# Editing a nanobody against a NifU domain protein

The target is the NIF system FeS cluster assembly NifU C-terminal domain-containing protein.

Target sequence: MQDKVKDVLDKVRPYLVRDGGNVELVGIEGGTVKVKLVGACAGCPHSQMTLKNGIEKILKQEIPEVTEVVAV

Starting nanobody, numbered sequentially along the chain: QVQLQESGGGLVQAGGSLRLSCAASGRTSDIFAVGWFRQAPGKEREFVAAIDLLFGNTKYVDSVKGRFTISRDNSKNTVYLEMNSLKPEDTAVYYCGAERHFFGDNEGPEEYDYWGQGTQVTVSS

Folding the sequences together gives this model.
């Protein structure tokens, strides 16, 4: 599961970097994926909750074993 | 900057088929997903189908499932909507839109950053 999570995060990272942000995998415990949202977009209208929910949607879509994503 | 151009609309009898094309140009690497929407006179723009360009996941409104297929030609930066078993209620102007962000709702038109000019589809009984 960890390799699949890294692959998905790598694919979405350019969209975050485009807006001045990034995402780091912190850890995986059971079905919970812990991420760190970096560089919160100055001038970007998006909240960390909006970004976390978008990442969670994609991870659950691509990796059925993922049950939630939390931002640390 | 992205530009979208729809094509493939026209007049067809009920039960017939059409294939719509959405050609993207400009900074196409800026696009996460492409969606098809339709708008009949006096109605709100309605979600039809979407495909994300990164993972290939598709989504359809229930009324078109099994009849419409969305797909992408990676070599041409073009997204297609194959419409089969067409019905008079499918009559509308069809718009393609492009969504820049992965965290948006693919079904909400407000989440789409770029739009084409539309192509008319008319299904006669």
């Amino acid at each position: 599961m960890q390799d699949k999570v890294k692959d998905v995060l790598d694919k979405v990272r350019p969209y975050l970097v485009r807006d001045g942000g990034n995402v780091e995998l912190v850890g995986i415990e059971g079905g919970t994926v812990k991420v760190k949202l970096v560089g919160a977009c100055a001038g970007c209208p998006h909240s960390q909750m909006t970004l976390k929910n978008g990442i969670e949607k994609i991870l659950k879509q691509e990796i059925p074993e993922v049950t939630e994503v939390v931002a640390v | 900057q992205v530009q979208l151009q729809e094509s493939g609309g026209g007049l067809v009898q009920a039960g017939g088929s059409l294939r719509l094309s959405c050609a993207a140009s400009g900074r196409t690497s800026d696009i996460f997903a492409v969606g098809w929407f339709r708008q009949a006179p006096g109605k709100e723009r309605e979600f039809v189908a979407a495909i994300d360009l990164l993972f290939g996941n598709t989504k359809y409104v229930d009324s078109v499932k099994g009849r419409f297929t969305i797909s992408r030609d990676n070599s041409k930066n073009t997204v297609y909507l194959e419409m089969n078993s067409l019905k008079p209620e499918d009559t509308a102007v069809y718009y393609c839109g492009a969504e820049r962000h992965f965290f948006g709702d693919n079904e909400g038109p407000e989440e789409y950053d770029y739009w084409g000019q539309g192509t008319q589809v008319t299904v006669s009984s």

All structures and binding outcomes here are computed predictions, with no affinity measurements behind them.

## Design 1: F32W

Phe32, in the nanobody's CDR1 loop, rests against target Tyr15. F32W enlarges its aromatic ring, and the variant is predicted to bind worse. The calculation cannot place it reliably on the target, so any clash from the added bulk is conjecture. The starting sequence remains the template, the best design so far.

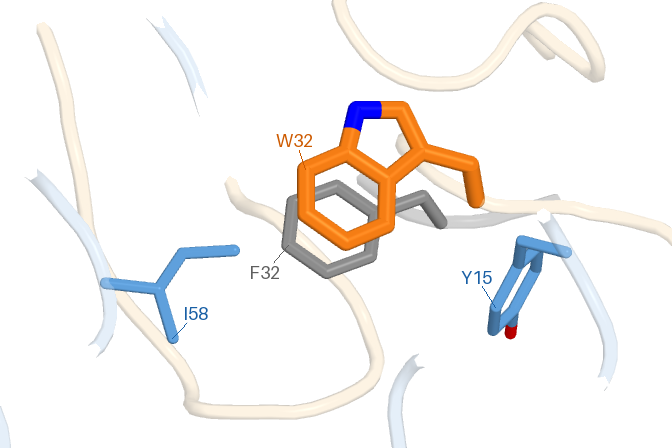
F32W beside target Tyr15 and Ile58, with the old side chain gray, the new one orange and target residues blue. Dashes in these pictures mark polar contacts in a single prediction; the discussion ignores those that don't recur across predictions.

## Design 2: G104K

Gly104 in CDR3 hydrogen-bonds through its backbone to target Lys57. G104K adds a long, positively charged side chain. The calculation favors this edit, and the variant becomes the template.

Lys104 only grazes target His46 and Lys57, and the backbone hydrogen bonds from binder positions 102 and 104 to Lys57 both disappear. These contacts do not explain the gain. Replacing a flexible glycine may help to steady the loop.

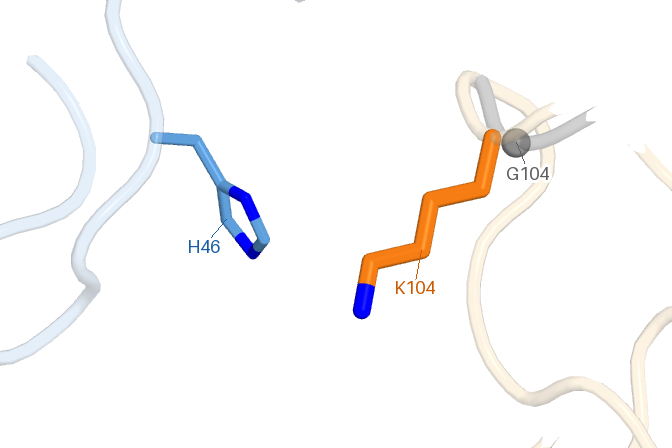
G104K with target His46.

## Design 3: F32W

With Lys104 in place, F32W again puts tryptophan where binder Phe32 meets target Tyr15. This time the predicted binding is far worse. No dependable arrangement of the complex emerges from which to read a cause, and the template keeps Phe32.

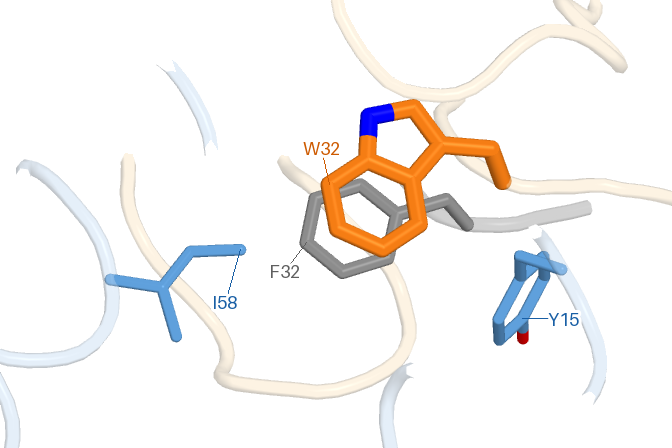
F32W with target Tyr15 and Ile58.

## Design 4: N57K

The binder's Asn57, in CDR2, hydrogen-bonds to target Gln61 and Glu62. N57K exchanges its amide for a longer, charged side chain. Predicted binding is essentially unchanged, so the template stands.

The lysine lies against Gln61, with neither hydrogen bond and no salt bridge to Glu62. Packing may make up for the lost polar contacts.

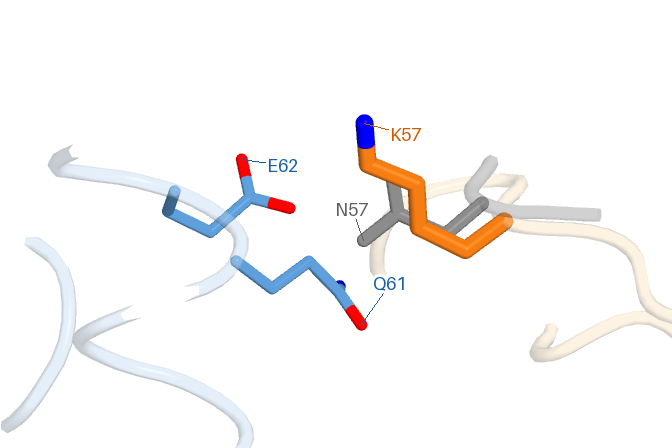
N57K with target Gln61 and Glu62.

## Design 5: L54T

Binder Leu54 in CDR2 contacts Lys11 and Val12 on a target helix. L54T substitutes a smaller residue bearing a hydroxyl group. The edit is predicted to stabilize the complex and joins G104K in the template.

Thr54 gives up Val12, stays against Lys11 and gains a hydrogen bond to target Tyr15. A compact, partly polar side chain may suit this spot better than leucine, which has no polar group to offer the tyrosine.

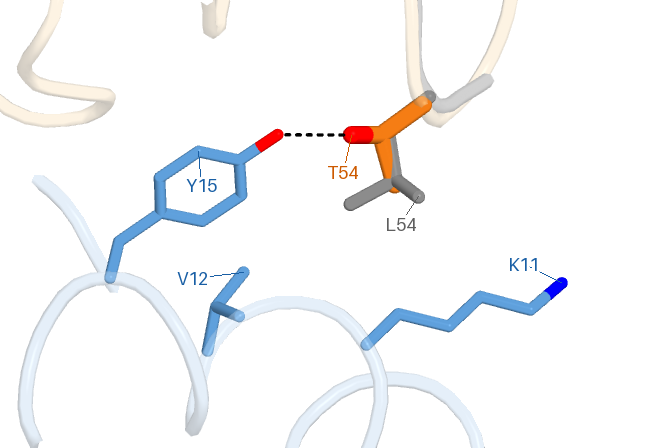
L54T with target Lys11, Val12 and Tyr15.

## Design 6: D30L

Asp30 in CDR1 holds target Arg18 through both a salt bridge and a backbone hydrogen bond. D30L replaces the acid with a hydrocarbon side chain. The calculation disfavors the edit, and Asp30 stays.

Leu30 keeps the backbone bond but cannot form the salt bridge. Binder His101 also loses its hydrogen bond to target Asp19. The likely cost is the removal of a negative partner for Arg18, which also lies near the binder's positive Arg100.

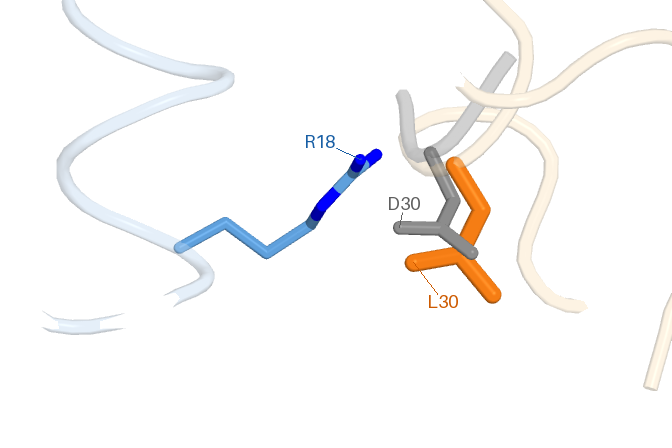
D30L with target Arg18.

## Design 7: N57Y

In the current template, binder Asn57 packs against target Gln61 and hydrogen-bonds to it and to Glu62. N57Y introduces an aromatic ring. The calculation rates the two about equally, and asparagine is retained.

Like lysine, tyrosine keeps the packing against Gln61 without either hydrogen bond. Those bonds appear dispensable when another side chain covers this spot.

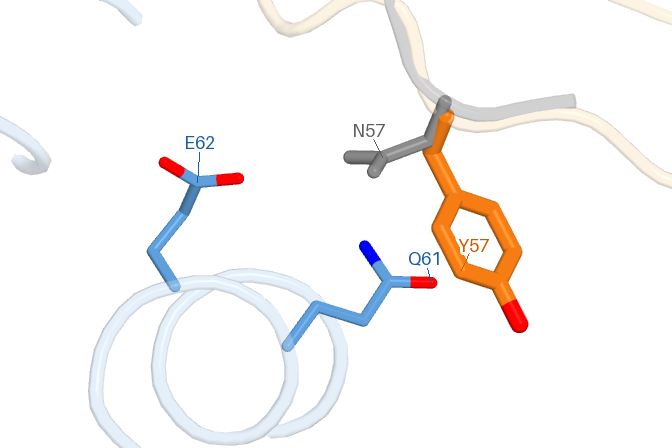
N57Y with target Gln61 and Glu62.

## Design 8: F103M

Phe103 in CDR3 lies on target Thr50 and Leu51. F103M trades its rigid ring for a flexible, nonpolar chain. Predicted binding holds steady, and the template is left as it is.

Met103 touches the same two residues, suggesting that this patch accepts hydrophobic cover without requiring an aromatic ring.

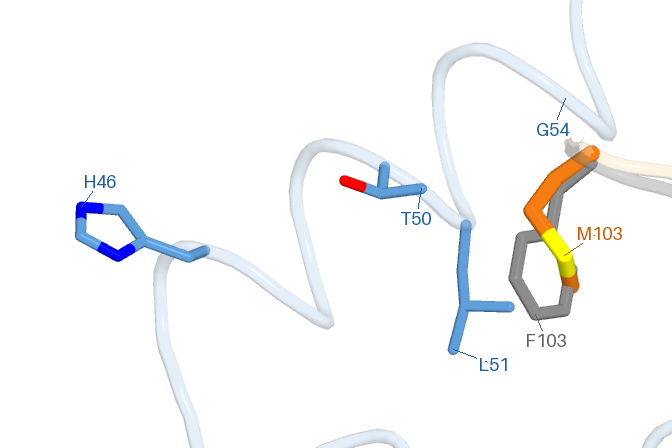
F103M with target His46, Thr50, Leu51 and Gly54.

## Design 9: N57G

N57G removes the binder side chain that packs against target Gln61 and hydrogen-bonds to Gln61 and Glu62. The result is predicted to bind worse and is set aside.

Gly57 makes only a glancing contact with Gln61. Lysine and tyrosine lose the same hydrogen bonds without penalty, so the cost here more probably comes from lost packing or a looser CDR2 backbone.

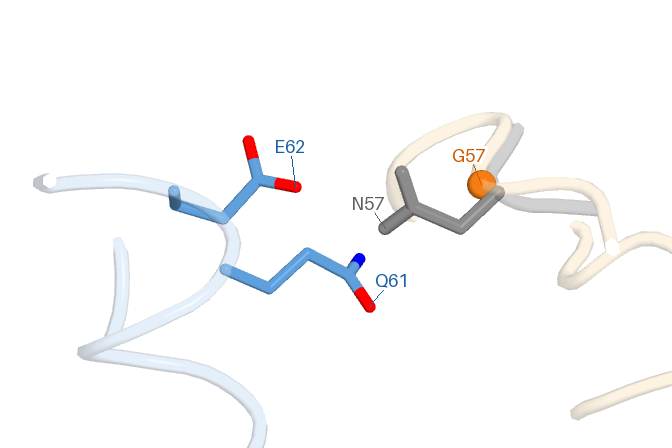
N57G with target Gln61 and Glu62.

## Design 10: F32L

F32L replaces the binder ring that rests on target Tyr15 with a smaller, branched side chain. This edit is predicted to destabilize the complex severely and is not carried forward.

The variant's position on the target is too uncertain to assign contacts. Leucine may lack the broad, flat face that suits packing against a tyrosine.

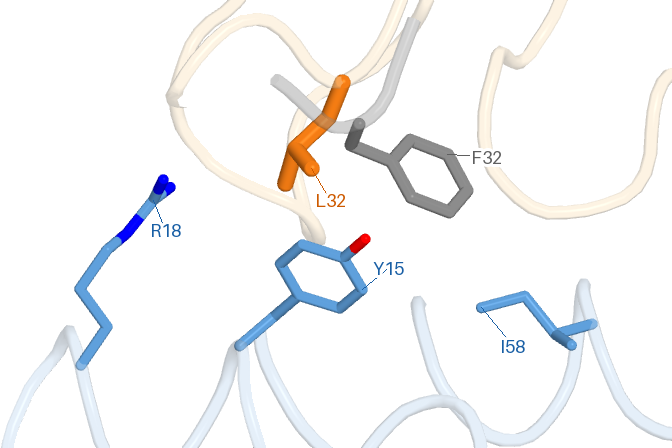
F32L with target Tyr15, Arg18 and Ile58.

## Design 11: F32W

The template now carries Thr54 as well as Lys104, and its Phe32 still contacts target Tyr15. Here F32W is predicted to bind better, and the variant becomes the new template.

Trp32 keeps Tyr15 and also reaches target Ile58, bridging two helices. This variant differs from design 3 only by L54T, so the smaller threonine may leave room for the larger ring. That is an inference, since the earlier tryptophan variants give no reliable structure for comparison. An edit's predicted effect can reverse when the surrounding sequence changes.

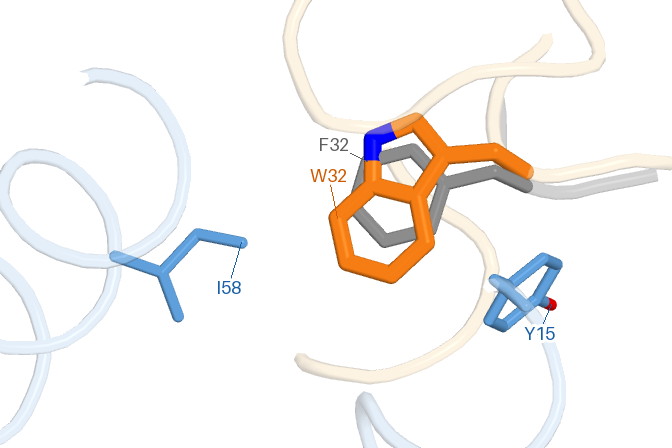
F32W with target Tyr15 and Ile58.

## Design 12: F55G

Binder Phe55 in CDR2 nestles among target Val8, Lys11, Val12, Ile58 and Glu62. F55G deletes the side chain. The calculation strongly disfavors this, and Phe55 is kept.

No trustworthy binding orientation is found. The ring probably serves as an anchor between the helices, covering nonpolar surface that glycine would leave bare.

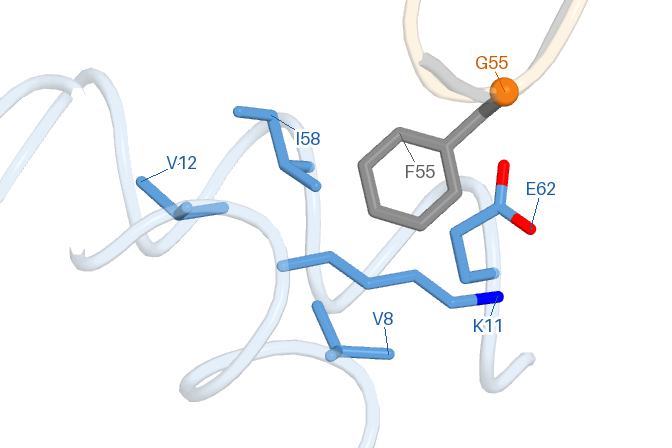
F55G laid onto the template's pose, with target Val8, Lys11, Val12, Ile58 and Glu62.

## Design 13: I31W

Ile31 in CDR1 engages target Tyr15 through a backbone hydrogen bond. I31W makes its side chain much larger. Predicted binding is far worse, so the template keeps isoleucine.

The backbone bond survives, and binder His101 even gains a hydrogen bond to target Arg18. The contacts therefore leave the loss unexplained, although tryptophan might fit poorly within the loop itself.

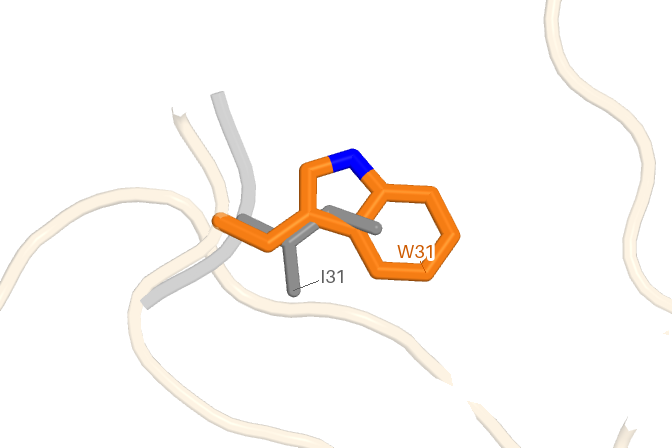
I31W, with no target residue near enough to be drawn.

## Design 14: F102A

Phe102 in CDR3 is surrounded by target Val12, Tyr15, Leu16, Gly54, Ile55 and Ile58. F102A cuts it back to a methyl group. A large destabilization of the complex is predicted, and the edit is dropped.

The calculation no longer settles on a credible binding mode. Alanine presumably leaves this hydrophobic pocket mostly empty, removing another anchor.

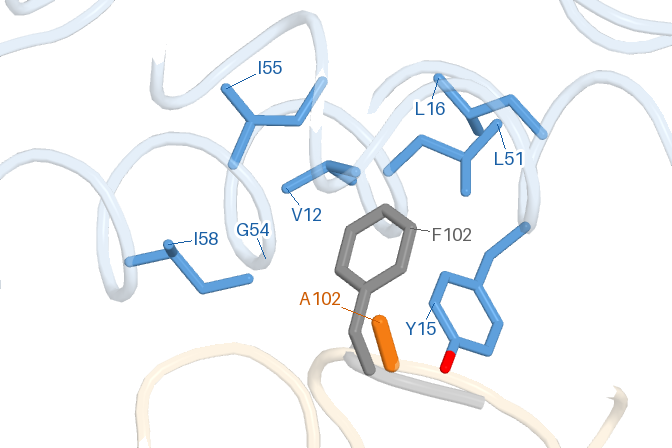
F102A laid onto the template's pose, with target Val12, Tyr15, Leu16, Leu51, Gly54, Ile55 and Ile58.

## Design 15: K104R

Binder Lys104 just brushes target Lys57. K104R preserves the positive charge but changes the group that carries it. The edit makes no appreciable difference to predicted binding, and lysine stays.

Arg104 has the same faint contact, while binder His101 gains a hydrogen bond to target Arg18. With so little direct contact, position 104 seems indifferent to which basic residue it holds.

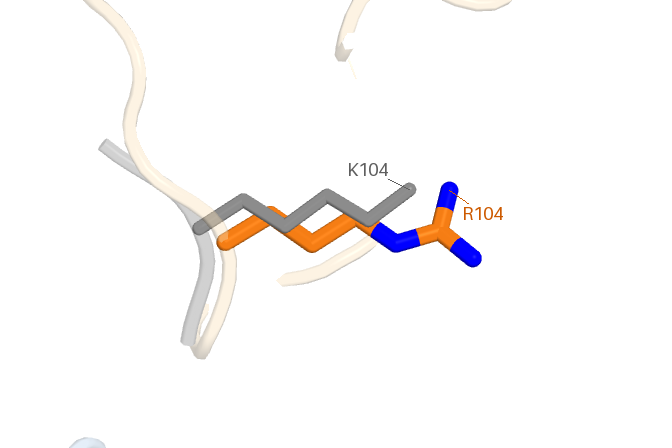
K104R, with no target residue within drawing range.

## Design 16: R100W

Arg100 in CDR3 packs against target Arg18 and forms a backbone hydrogen bond with it, bringing two positive charges close together. R100W substitutes an uncharged aromatic side chain. The variant is predicted to bind much worse and is not adopted.

Trp100 preserves both the packing and the backbone bond, but binder Asp30 loses its salt bridge to Arg18. Arg100 may help to organize this charged cluster. As with D30L, loss of that bridge accompanies a poorer prediction.

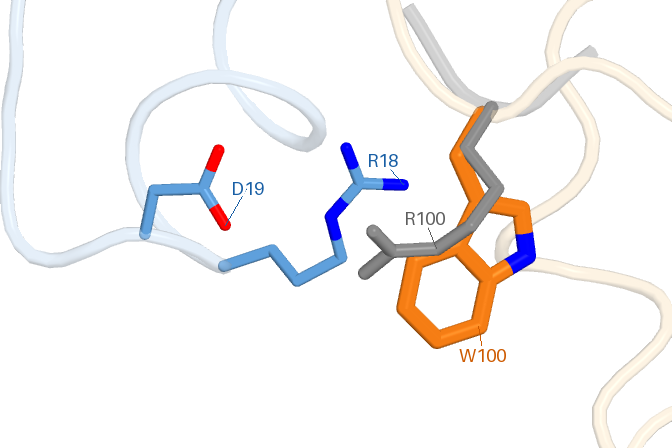
R100W with target Arg18 and Asp19.

## The resulting nanobody

Design 11, combining G104K, L54T and F32W, is the best overall. It is predicted to bind far better than the starting nanobody, with moderate confidence in the modelled interface.

Final sequence: QVQLQESGGGLVQAGGSLRLSCAASGRTSDIWAVGWFRQAPGKEREFVAAIDLTFGNTKYVDSVKGRFTISRDNSKNTVYLEMNSLKPEDTAVYYCGAERHFFKDNEGPEEYDYWGQGTQVTVSS

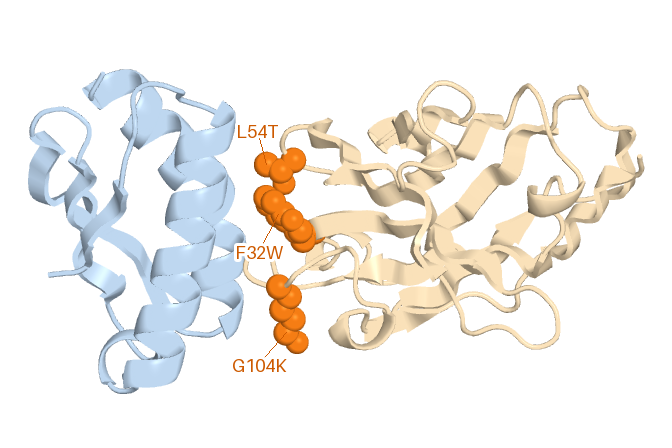
The whole final complex, with the target pale blue, the binder pale orange and side chains that differ from the start as orange spheres.

## What the target wants from a binder

The predictions favor large hydrophobic side chains between the target's helices. Binder Phe55 covers Val8, Val12 and Ile58, while binder Phe102 fills the pocket that includes Leu16 and Ile55. Binder position 32 does best with an aromatic ring against target Tyr15, and tryptophan is favored only once Thr54 is present. Threonine's small size may matter more than its hydrogen bond to Tyr15, which is absent from the final model.

Around target Arg18, the calculation prefers the binder's acidic Asp30 together with Arg100, despite the latter's like charge. Other binder positions are more permissive: phenylalanine or methionine at 103, asparagine, lysine or tyrosine at 57, and lysine or arginine at 104.

The predictions argue against stripping the rings from binder positions 32, 55 or 102, placing glycine at 57 or 104, introducing tryptophan at 31 or 100, and breaking the salt bridge between binder Asp30 and target Arg18.